Researcher: The target is a CBS domain-containing protein from Archaea: MKKIKDVMVTDVVTFKRSDPIHYVAWALREKRISGAPIVEDGKVVGVVSERDIMRLIEEHDIKVNLLFPSPFDVIELPLKIKHELDEMVTLIKETAATAVESIMTEKAITVSKDETVAEAARIMGEHRINRLPVVDKDSKLLGLITRGDVIGTLI

The starting minibinder is: MKKKRYKILIKILKILKKALKEKKKKNKEDSKSEEEAIEIAEYVIDKLKNNPGEMNAFFTFSLMYEFVEVLLQ

In silico complex, binder last:
């Protein structure tokens, strides 16, 4: 049985609680990944993933639908689009400046380096998540195992 | 395959693209930033609608923030 310590990534992309969402999003885009642990003094205090930013955006879907309730609003474009553009720009800027801790999952599901890759796969499936921080008994970050890492062990 | 989640991202991108086109018309002589942003927005909208692949919400939000910065220049 392969152990998590044998396949985990140890050079892990991480962020601080206070990192603004625009920085986090930019870094994840540059690295072509969809999430990362949030770390404070070496300890995992949360994770941020695509689900977290989508939840925030979807909370604003109600506001956007109130501003654009139907196709009929397209007909009155110049004044209406200006007002709603200003509101959308403000929303994006405020979201972008917000600390990542405001959207992160605080009670991240983690694993031990001595657990099996099969157990990591089971946890990922059960919770529908794609990455697990690997931590020690004090929640210190040791590494990261992803769904891609798990699949790579089967090939 | 269509996911409900990408619907809001596509709507936001379409609004930003329209705003970028209007700004481009006003800045006829110096509109390269707007042109590039419009092309990227069209590409991302198409990918989100048809084959998102590795396109994720953080990728899209990062671009939205850049488009906003172009609009505010």
């Amino acid at each position: 049985m392969k152990k998590i310590k044998d396949v985990m990534v140890t050079d892990v992309v991480t962020f601080k609680r206070s990192d603004p969402i625009h920085y986090v999003a930019w870094a994840l885009r540059e690295k072509r990944i969809s999430g990362a642990p949030i770390v404070e003094d070496g300890k995992v205090v949360g994770v941020v993933s695509e689900r977290d930013i989508m939840r925030l955006i979807e909370e604003h879907d109600i506001k956007v639908n109130l501003l654009f309730p139907s196709p009929f609003d397209v007909i009155e474009l110049p004044l209406k689009i200006k007002h709603e553009l200003d509101e959308m720009v403000t929303l994006i800027k405020e979201t972008a400046a917000t600390a990542v801790e405001s959207i992160m999952t605080e009670k991240a599901i983690t694993v031990s380096k001595d657990e099996t890759v099969a157990e990591a796969a089971r946890i990922m499936g059960e919770h529908r998540i794609n990455r697990l921080p690997v931590v020690d008994k004090d929640s210190k970050l040791l590494g990261l195992i992803t769904r891609g890492d798990v699949i790579g062990t089967l090939i | 395959m269509k996911k409900k989640r990408y619907k809001i991202l596509i709507k936001i991108l379409k609004i930003l693209k329209k705003a970028l086109k209007e700004k481009k018309k006003k800045n006829k002589e110096d509109s390269k930033s707007e042109e590039e942003a419009i092309e990227i927005a069209e590409y991302v909208i198409d990918k989100l609608k048809n084959n998102p692949g590795e396109m994720n919400a953080f990728f899209t939000f990062s671009l939205m923030y850049e488009f906003v910065e172009v609009l505010l220049q």

How does it sit?

Modeller: Binder helix 1 lies along target Met54, Ile57, Val64, Phe68 and Met88. Helix 3 reaches target Ala25, Arg29, Glu50 and Ile92. The interface is largely hydrophobic, with salt bridges from binder Arg5 to target Glu58 and binder Glu66 to target Arg29. All structures and outcomes here are computed, and none has been checked by experiment.

Researcher: Take Y6K+I12V+F59R. Binder Tyr6 grazes target Glu50, Ile12 meets target Met88, and Phe59 rests against target Arg29.

Modeller: The predicted effect is negative. Lys6 finds no steady partner, Val12 touches target Val64 and Met88, and Arg59 stays beside target Arg29. Like charges may repel there, and helix 1 also loses contacts.

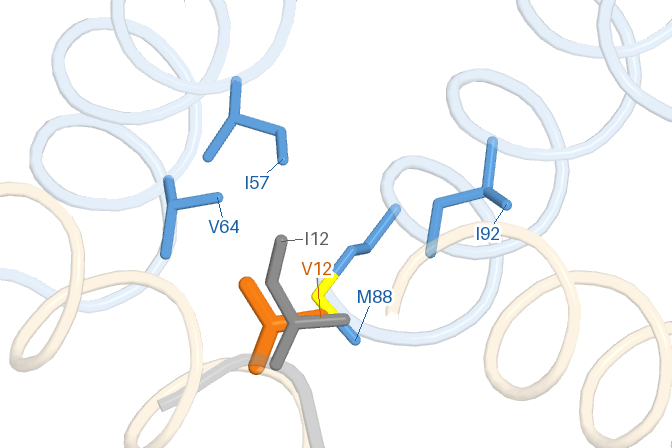
I12V near target Val64 and Met88, with the old side chain gray, the new one orange and target residues blue. Each close-up shows one of several predicted models, with close polar atoms joined by dashes; only those that persist from model to model count as bonds in the text.

Researcher: What about L16H+K18R+F61W? Binder Leu16 touches target Ile92, Lys18 touches target Leu77, and Phe61 sits among target Ile21, Ile92, Thr95 and Ala96.

Modeller: A large predicted loss, with no reliable placement. Tryptophan may overfill the pocket, or histidine may be too polar beside target Ile92.

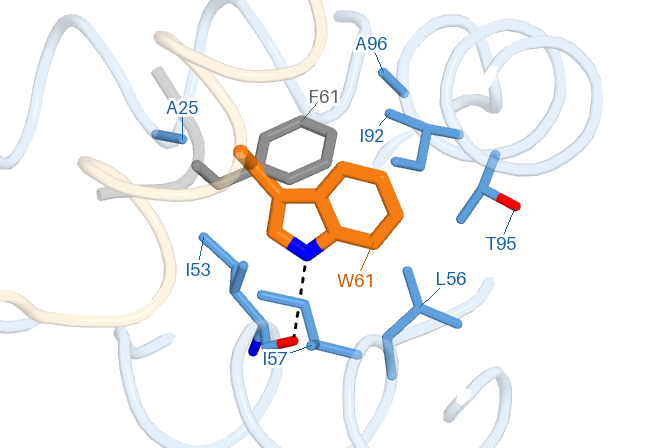
F61W among target Ile57, Ile92, Thr95 and Ala96.

Researcher: L16M+K18G+F58Y also changes binder Leu16 and Lys18, plus Phe58, which contacts target Ala25, Leu28, Glu50, Ile53 and their neighbours.

Modeller: Predicted affinity falls sharply, and the pose is uncertain. Tyrosine's hydroxyl may not fit that enclosed site, while glycine could weaken helix 1.

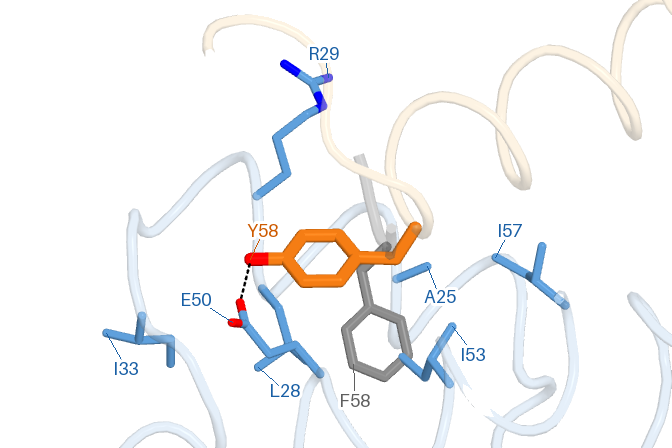
F58Y near target Ala25, Leu28, Glu50 and Ile53.

Researcher: And L9F+N56T+F58A? Besides Phe58, it replaces binder Leu9, against target Met54 and Ile57, and loop residue Asn56, against target Glu50.

Modeller: This is predicted to be advantageous and becomes the incumbent. Phe9 keeps the leucine's partners. Thr56 and the Ala58 backbone hydrogen-bond to target Glu50, and Ala58 still touches target Ala25 and Leu28. A smaller residue may let helix 3 settle closer, though no edit can be credited alone.

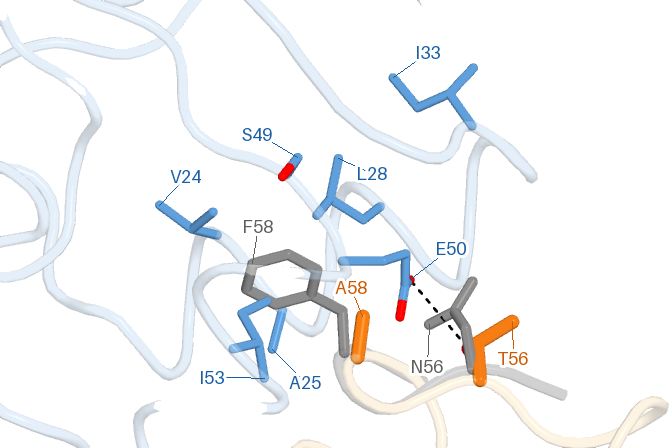
F58A+N56T near target Ala25, Leu28 and Glu50.

Researcher: Consider K11Y+A19G+F59A. Binder Lys11 lies along target Val64 and Phe68, hydrogen-bonding to Asn65 and the Phe68 backbone. Ala19 touches target Leu85, and Phe59 target Arg29.

Modeller: It is computed to be strongly unfavorable. The pose shifts, Tyr11 moves to target Val74 and Ile75, and Gly19 loses contact, while Ala59 stays by target Arg29. Losing the lysine's hydrogen bonds plausibly unmoors helix 1.

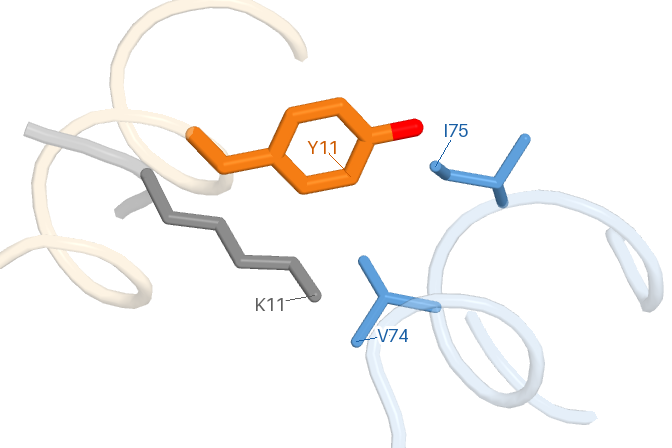
K11Y near target Val74 and Ile75, with the old binder laid onto the new pose.

Researcher: How does I8F+E22K+L71F fare? Binder Ile8 nestles against target Ile57, Asp61 and Val64. Glu22 has no steady partner, and Leu71 brushes target Val89.

Modeller: The predicted effect is strongly negative. Phe8 reaches toward target His60, Met88 and Leu91, while Lys22 and Phe71 hold nothing steadily. Binder Lys11 loses its hydrogen bonds, suggesting that the ring displaces helix 1.

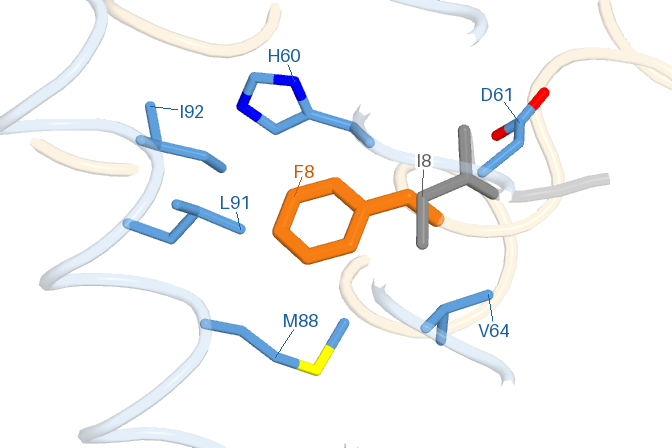
I8F among target His60, Val64, Met88 and Leu91, with the old binder laid onto the new pose.

Researcher: In I15W+F59K+Y65L, the outgoing binder Ile15 touches target Phe68, Val74 and Met88, Phe59 touches target Arg29, and Tyr65 target His22 and Ala96.

Modeller: Predicted affinity falls. Trp15 spreads to target Glu84 and Leu85, while Lys59 and Leu65 keep their predecessors' partners. Tryptophan may be too bulky, and lysine again puts positive charge beside target Arg29.

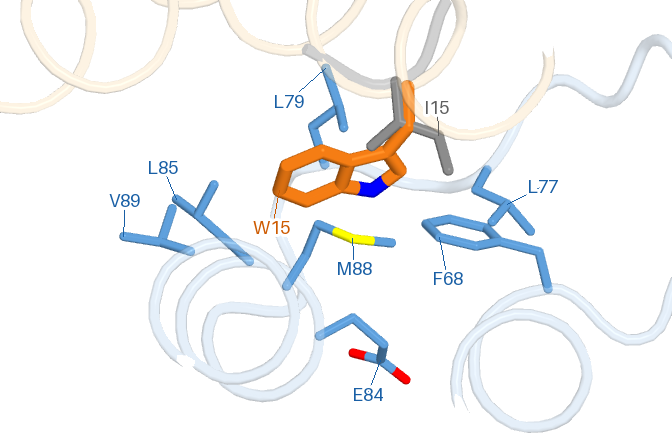
I15W near target Phe68, Glu84, Leu85 and Met88.

Researcher: What of I8N+F59W+E66K? Binder Ile8 sits by target Ile57, Asp61 and Val64, while Phe59 and Glu66 both meet target Arg29.

Modeller: It is predicted to be very damaging. Asn8 hydrogen-bonds to target Asp61 but gives up the hydrophobic contacts. Trp59 stays against target Arg29, and Lys66 loses the salt bridge. Either loss could matter.

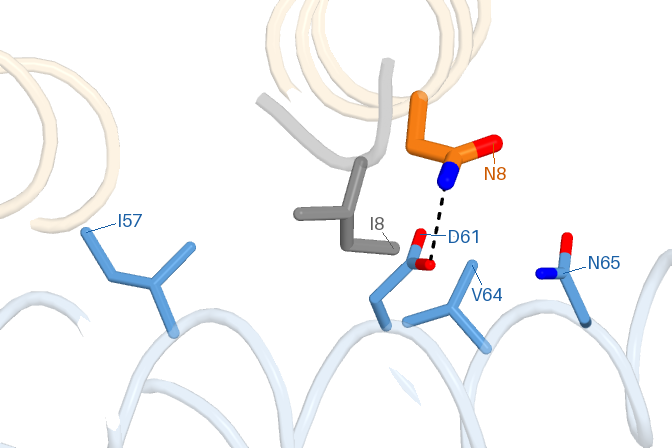
I8N near target Ile57, Asp61 and Val64.

Researcher: K11R+Y65F+E69R replaces binder Lys11, hydrogen-bonded to target Asn65 and Phe68; Tyr65, against target His22 and Ala96; and Glu69, which skims target Lys93.

Modeller: The predicted loss is large. Arg11 keeps the hydrogen bonds but not the packing with target Val64 and Phe68. Phe65 retains its partners, and Arg69 has none. Lysine's snug fit may matter alongside its charge.

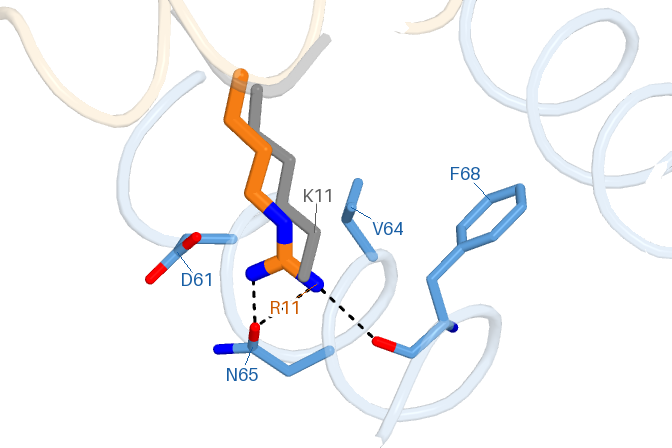
K11R near target Val64, Asn65 and Phe68.

Researcher: And R5W+L16M+K18R? Binder Arg5 lies against target Met54 and forms a salt bridge with Glu58. Leu16 now touches target Met88, and Lys18 grazes target Val74.

Modeller: This is computed to be unfavorable. Trp5 keeps both neighbours without the salt bridge, Met16 stays on target Met88, and Arg18 makes only glancing contacts. Binder Phe9 leaves target Met54, perhaps crowded by the tryptophan.

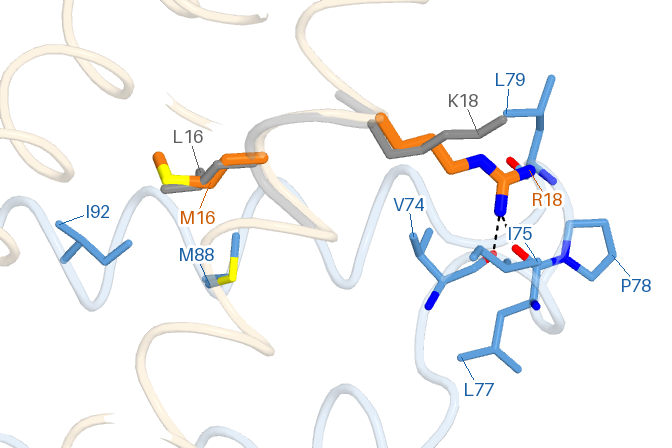
K18R+L16M near target Val74, Leu77 and Met88.

Researcher: Take I12L+T56R+A58Y. Binder Ile12 contacts target Val64 and Met88. Thr56 and Ala58 hydrogen-bond to target Glu50, with Ala58 also against target Ala25 and Leu28.

Modeller: Predicted affinity falls steeply, and no dependable pose emerges. Tyrosine at 58 again accompanies a collapse, although arginine might also disrupt the bonding around target Glu50.

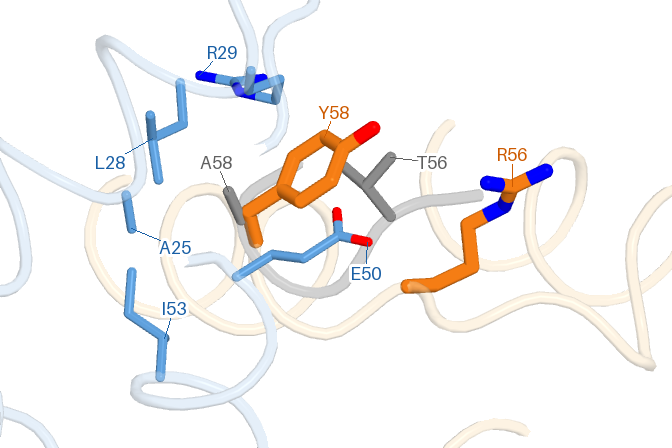
A58Y+T56R near target Ala25, Leu28 and Glu50.

Researcher: What happens with R5H+L16T+E66I? Binder Arg5 pairs with target Glu58, Leu16 touches target Met88, and Glu66 pairs with target Arg29.

Modeller: The predicted effect is severely negative, and the binder cannot be placed with confidence. Removing both salt bridges while shrinking a hydrophobic side chain may be too much together.

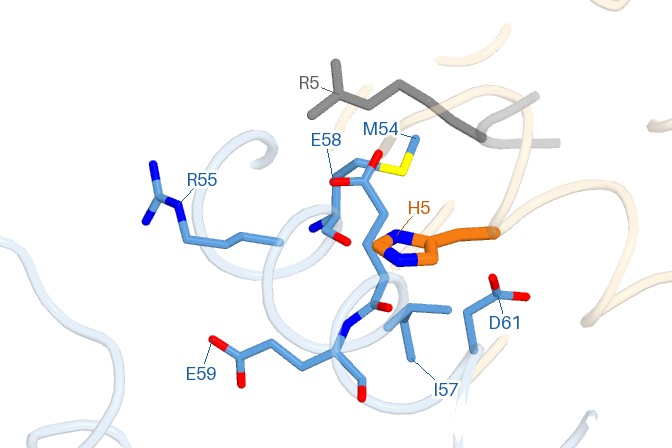
R5H near target Met54 and Glu58, with the variant laid onto the earlier design's pose.

Researcher: K18R+A19S+E22D changes binder Lys18, just reaching target Val74; Ala19, against target Leu85; and Glu22, with no steady partner.

Modeller: It is predicted to be highly damaging. The pose shifts, and none of the new residues holds a contact. Serine may suit target Leu85 poorly, and both serine and aspartate are weaker helix formers than the residues they replace.

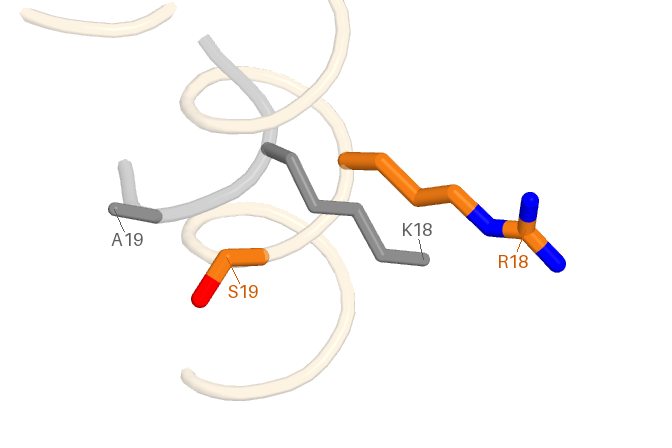
K18R+A19S, with the old binder laid onto the new pose and no target residue close enough to draw.

Researcher: What about I15V+S33E+F59A? Binder Ile15 touches target Phe68, Val74 and Met88, Ser33 in helix 2 has no steady partner, and Phe59 meets target Arg29.

Modeller: A predicted gain, making this the incumbent. Val15 keeps target Phe68 and Met88 and adds Phe72, which binder Lys14 also reaches. Binder Leu16 and Phe61 engage target Ile92. Ala59 still touches target Arg29, and Glu33 makes no contact. Smaller side chains may allow closer seating. F59A also appeared in a large predicted loss, so its own contribution is unclear.

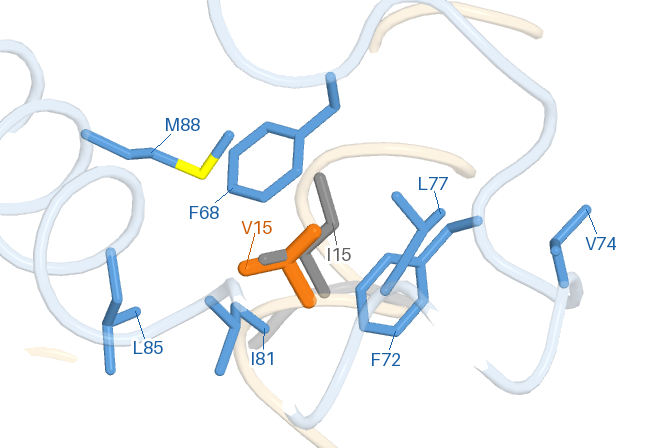
I15V near target Phe68, Phe72 and Met88.

Researcher: Consider R5Y+A58Y+S62E. Binder Arg5 rests against target Met54 and Glu58, Ala58 against target Ala25 and Leu28, and Ser62 against target Ala25.

Modeller: It is computed to be very unfavorable, with no trustworthy pose. Larger residues at 58 and 62 probably crowd target Ala25.

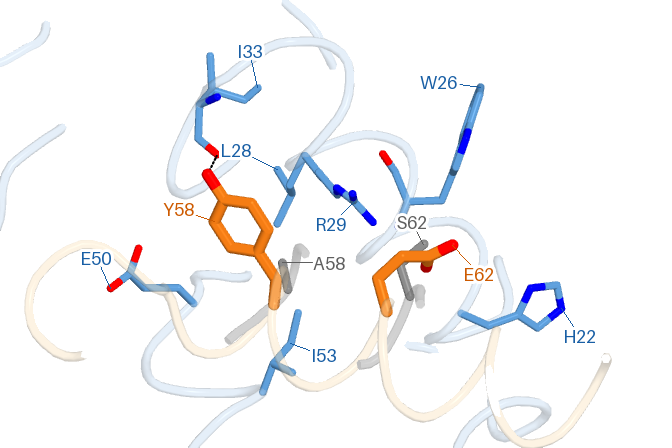
A58Y+S62E near target Trp26, Leu28, Arg29 and Glu50.

Researcher: And K11Y+L63D+M64L? Binder Lys11 hydrogen-bonds to target Asn65 and Phe68, Leu63 touches target Arg29, and Met64 has no steady partner.

Modeller: Predicted affinity falls a long way. Asp63 forms a salt bridge with target Arg29, and Leu64 brushes target Ile92. Tyr11 meets only target Pro71, and helix 1 sheds other contacts. The new salt bridge apparently cannot offset that loss.

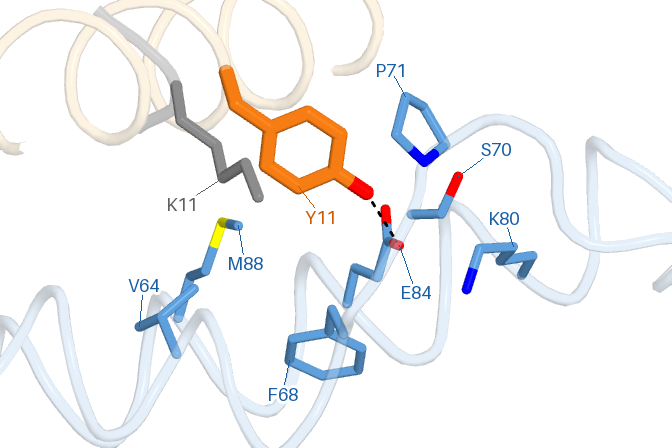
K11Y near target Val64, Phe68 and Pro71.

Researcher: How about F9T+K11G+A58L? Binder Phe9 covers target Met54 and Ile57, Lys11 bonds to target Asn65 and Phe68, and Ala58 faces target Ala25 and Leu28.

Modeller: A large predicted loss, leaving the placement unresolved. Threonine and glycine probably strip helix 1 of packing and hydrogen bonds, and leucine may fit poorly at 58.

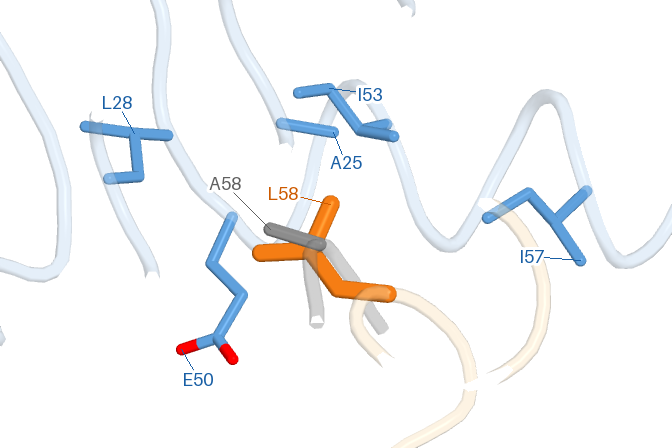
A58L near target Ala25, Leu28 and Ile53.

Researcher: Which design is best overall?

Modeller: The incumbent, carrying L9F+N56T+F58A and I15V+S33E+F59A. It is predicted to bind better than the start, with a confidently modelled interface: MKKKRYKIFIKILKVLKKALKEKKKKNKEDSKEEEEAIEIAEYVIDKLKNNPGEMTAAATFSLMYEFVEVLLQ

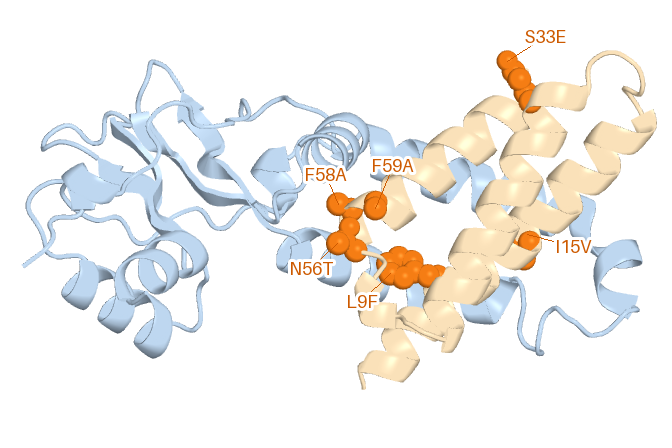
The final complex, with the target pale blue, the binder pale orange and side chains that differ from the start as orange spheres.

Researcher: What does this target want from a binder?

Modeller: The predictions favor a closely fitting hydrophobic surface with well-placed hydrogen bonds, though edits always came in groups, so individual preferences are inferences.

On helix 1, they favor binder Ile8, Phe9, Ile12, Val15 and Leu16 along target Met54, Ile57, Val64, Phe68, Met88 and Ile92, with Ala19 against target Leu85. Binder Lys11 both packs and hydrogen-bonds, and every variant replacing it brings a large predicted loss.

Around helix 3, they favor binder Thr56 and the backbone at 57 and 58 bonding to target Glu50, small residues at 58 and 62 facing target Ala25, and Phe61 among target Ile21, Ile57 and Ile92. Phenylalanine is accommodated at 58, but the better-scoring designs carry alanine.

They disfavor tyrosine or leucine at binder position 58, added bulk at 8, 15 or 61, polar replacements at hydrophobic contacts, glycine in helix 1, and positive charge facing target Arg29.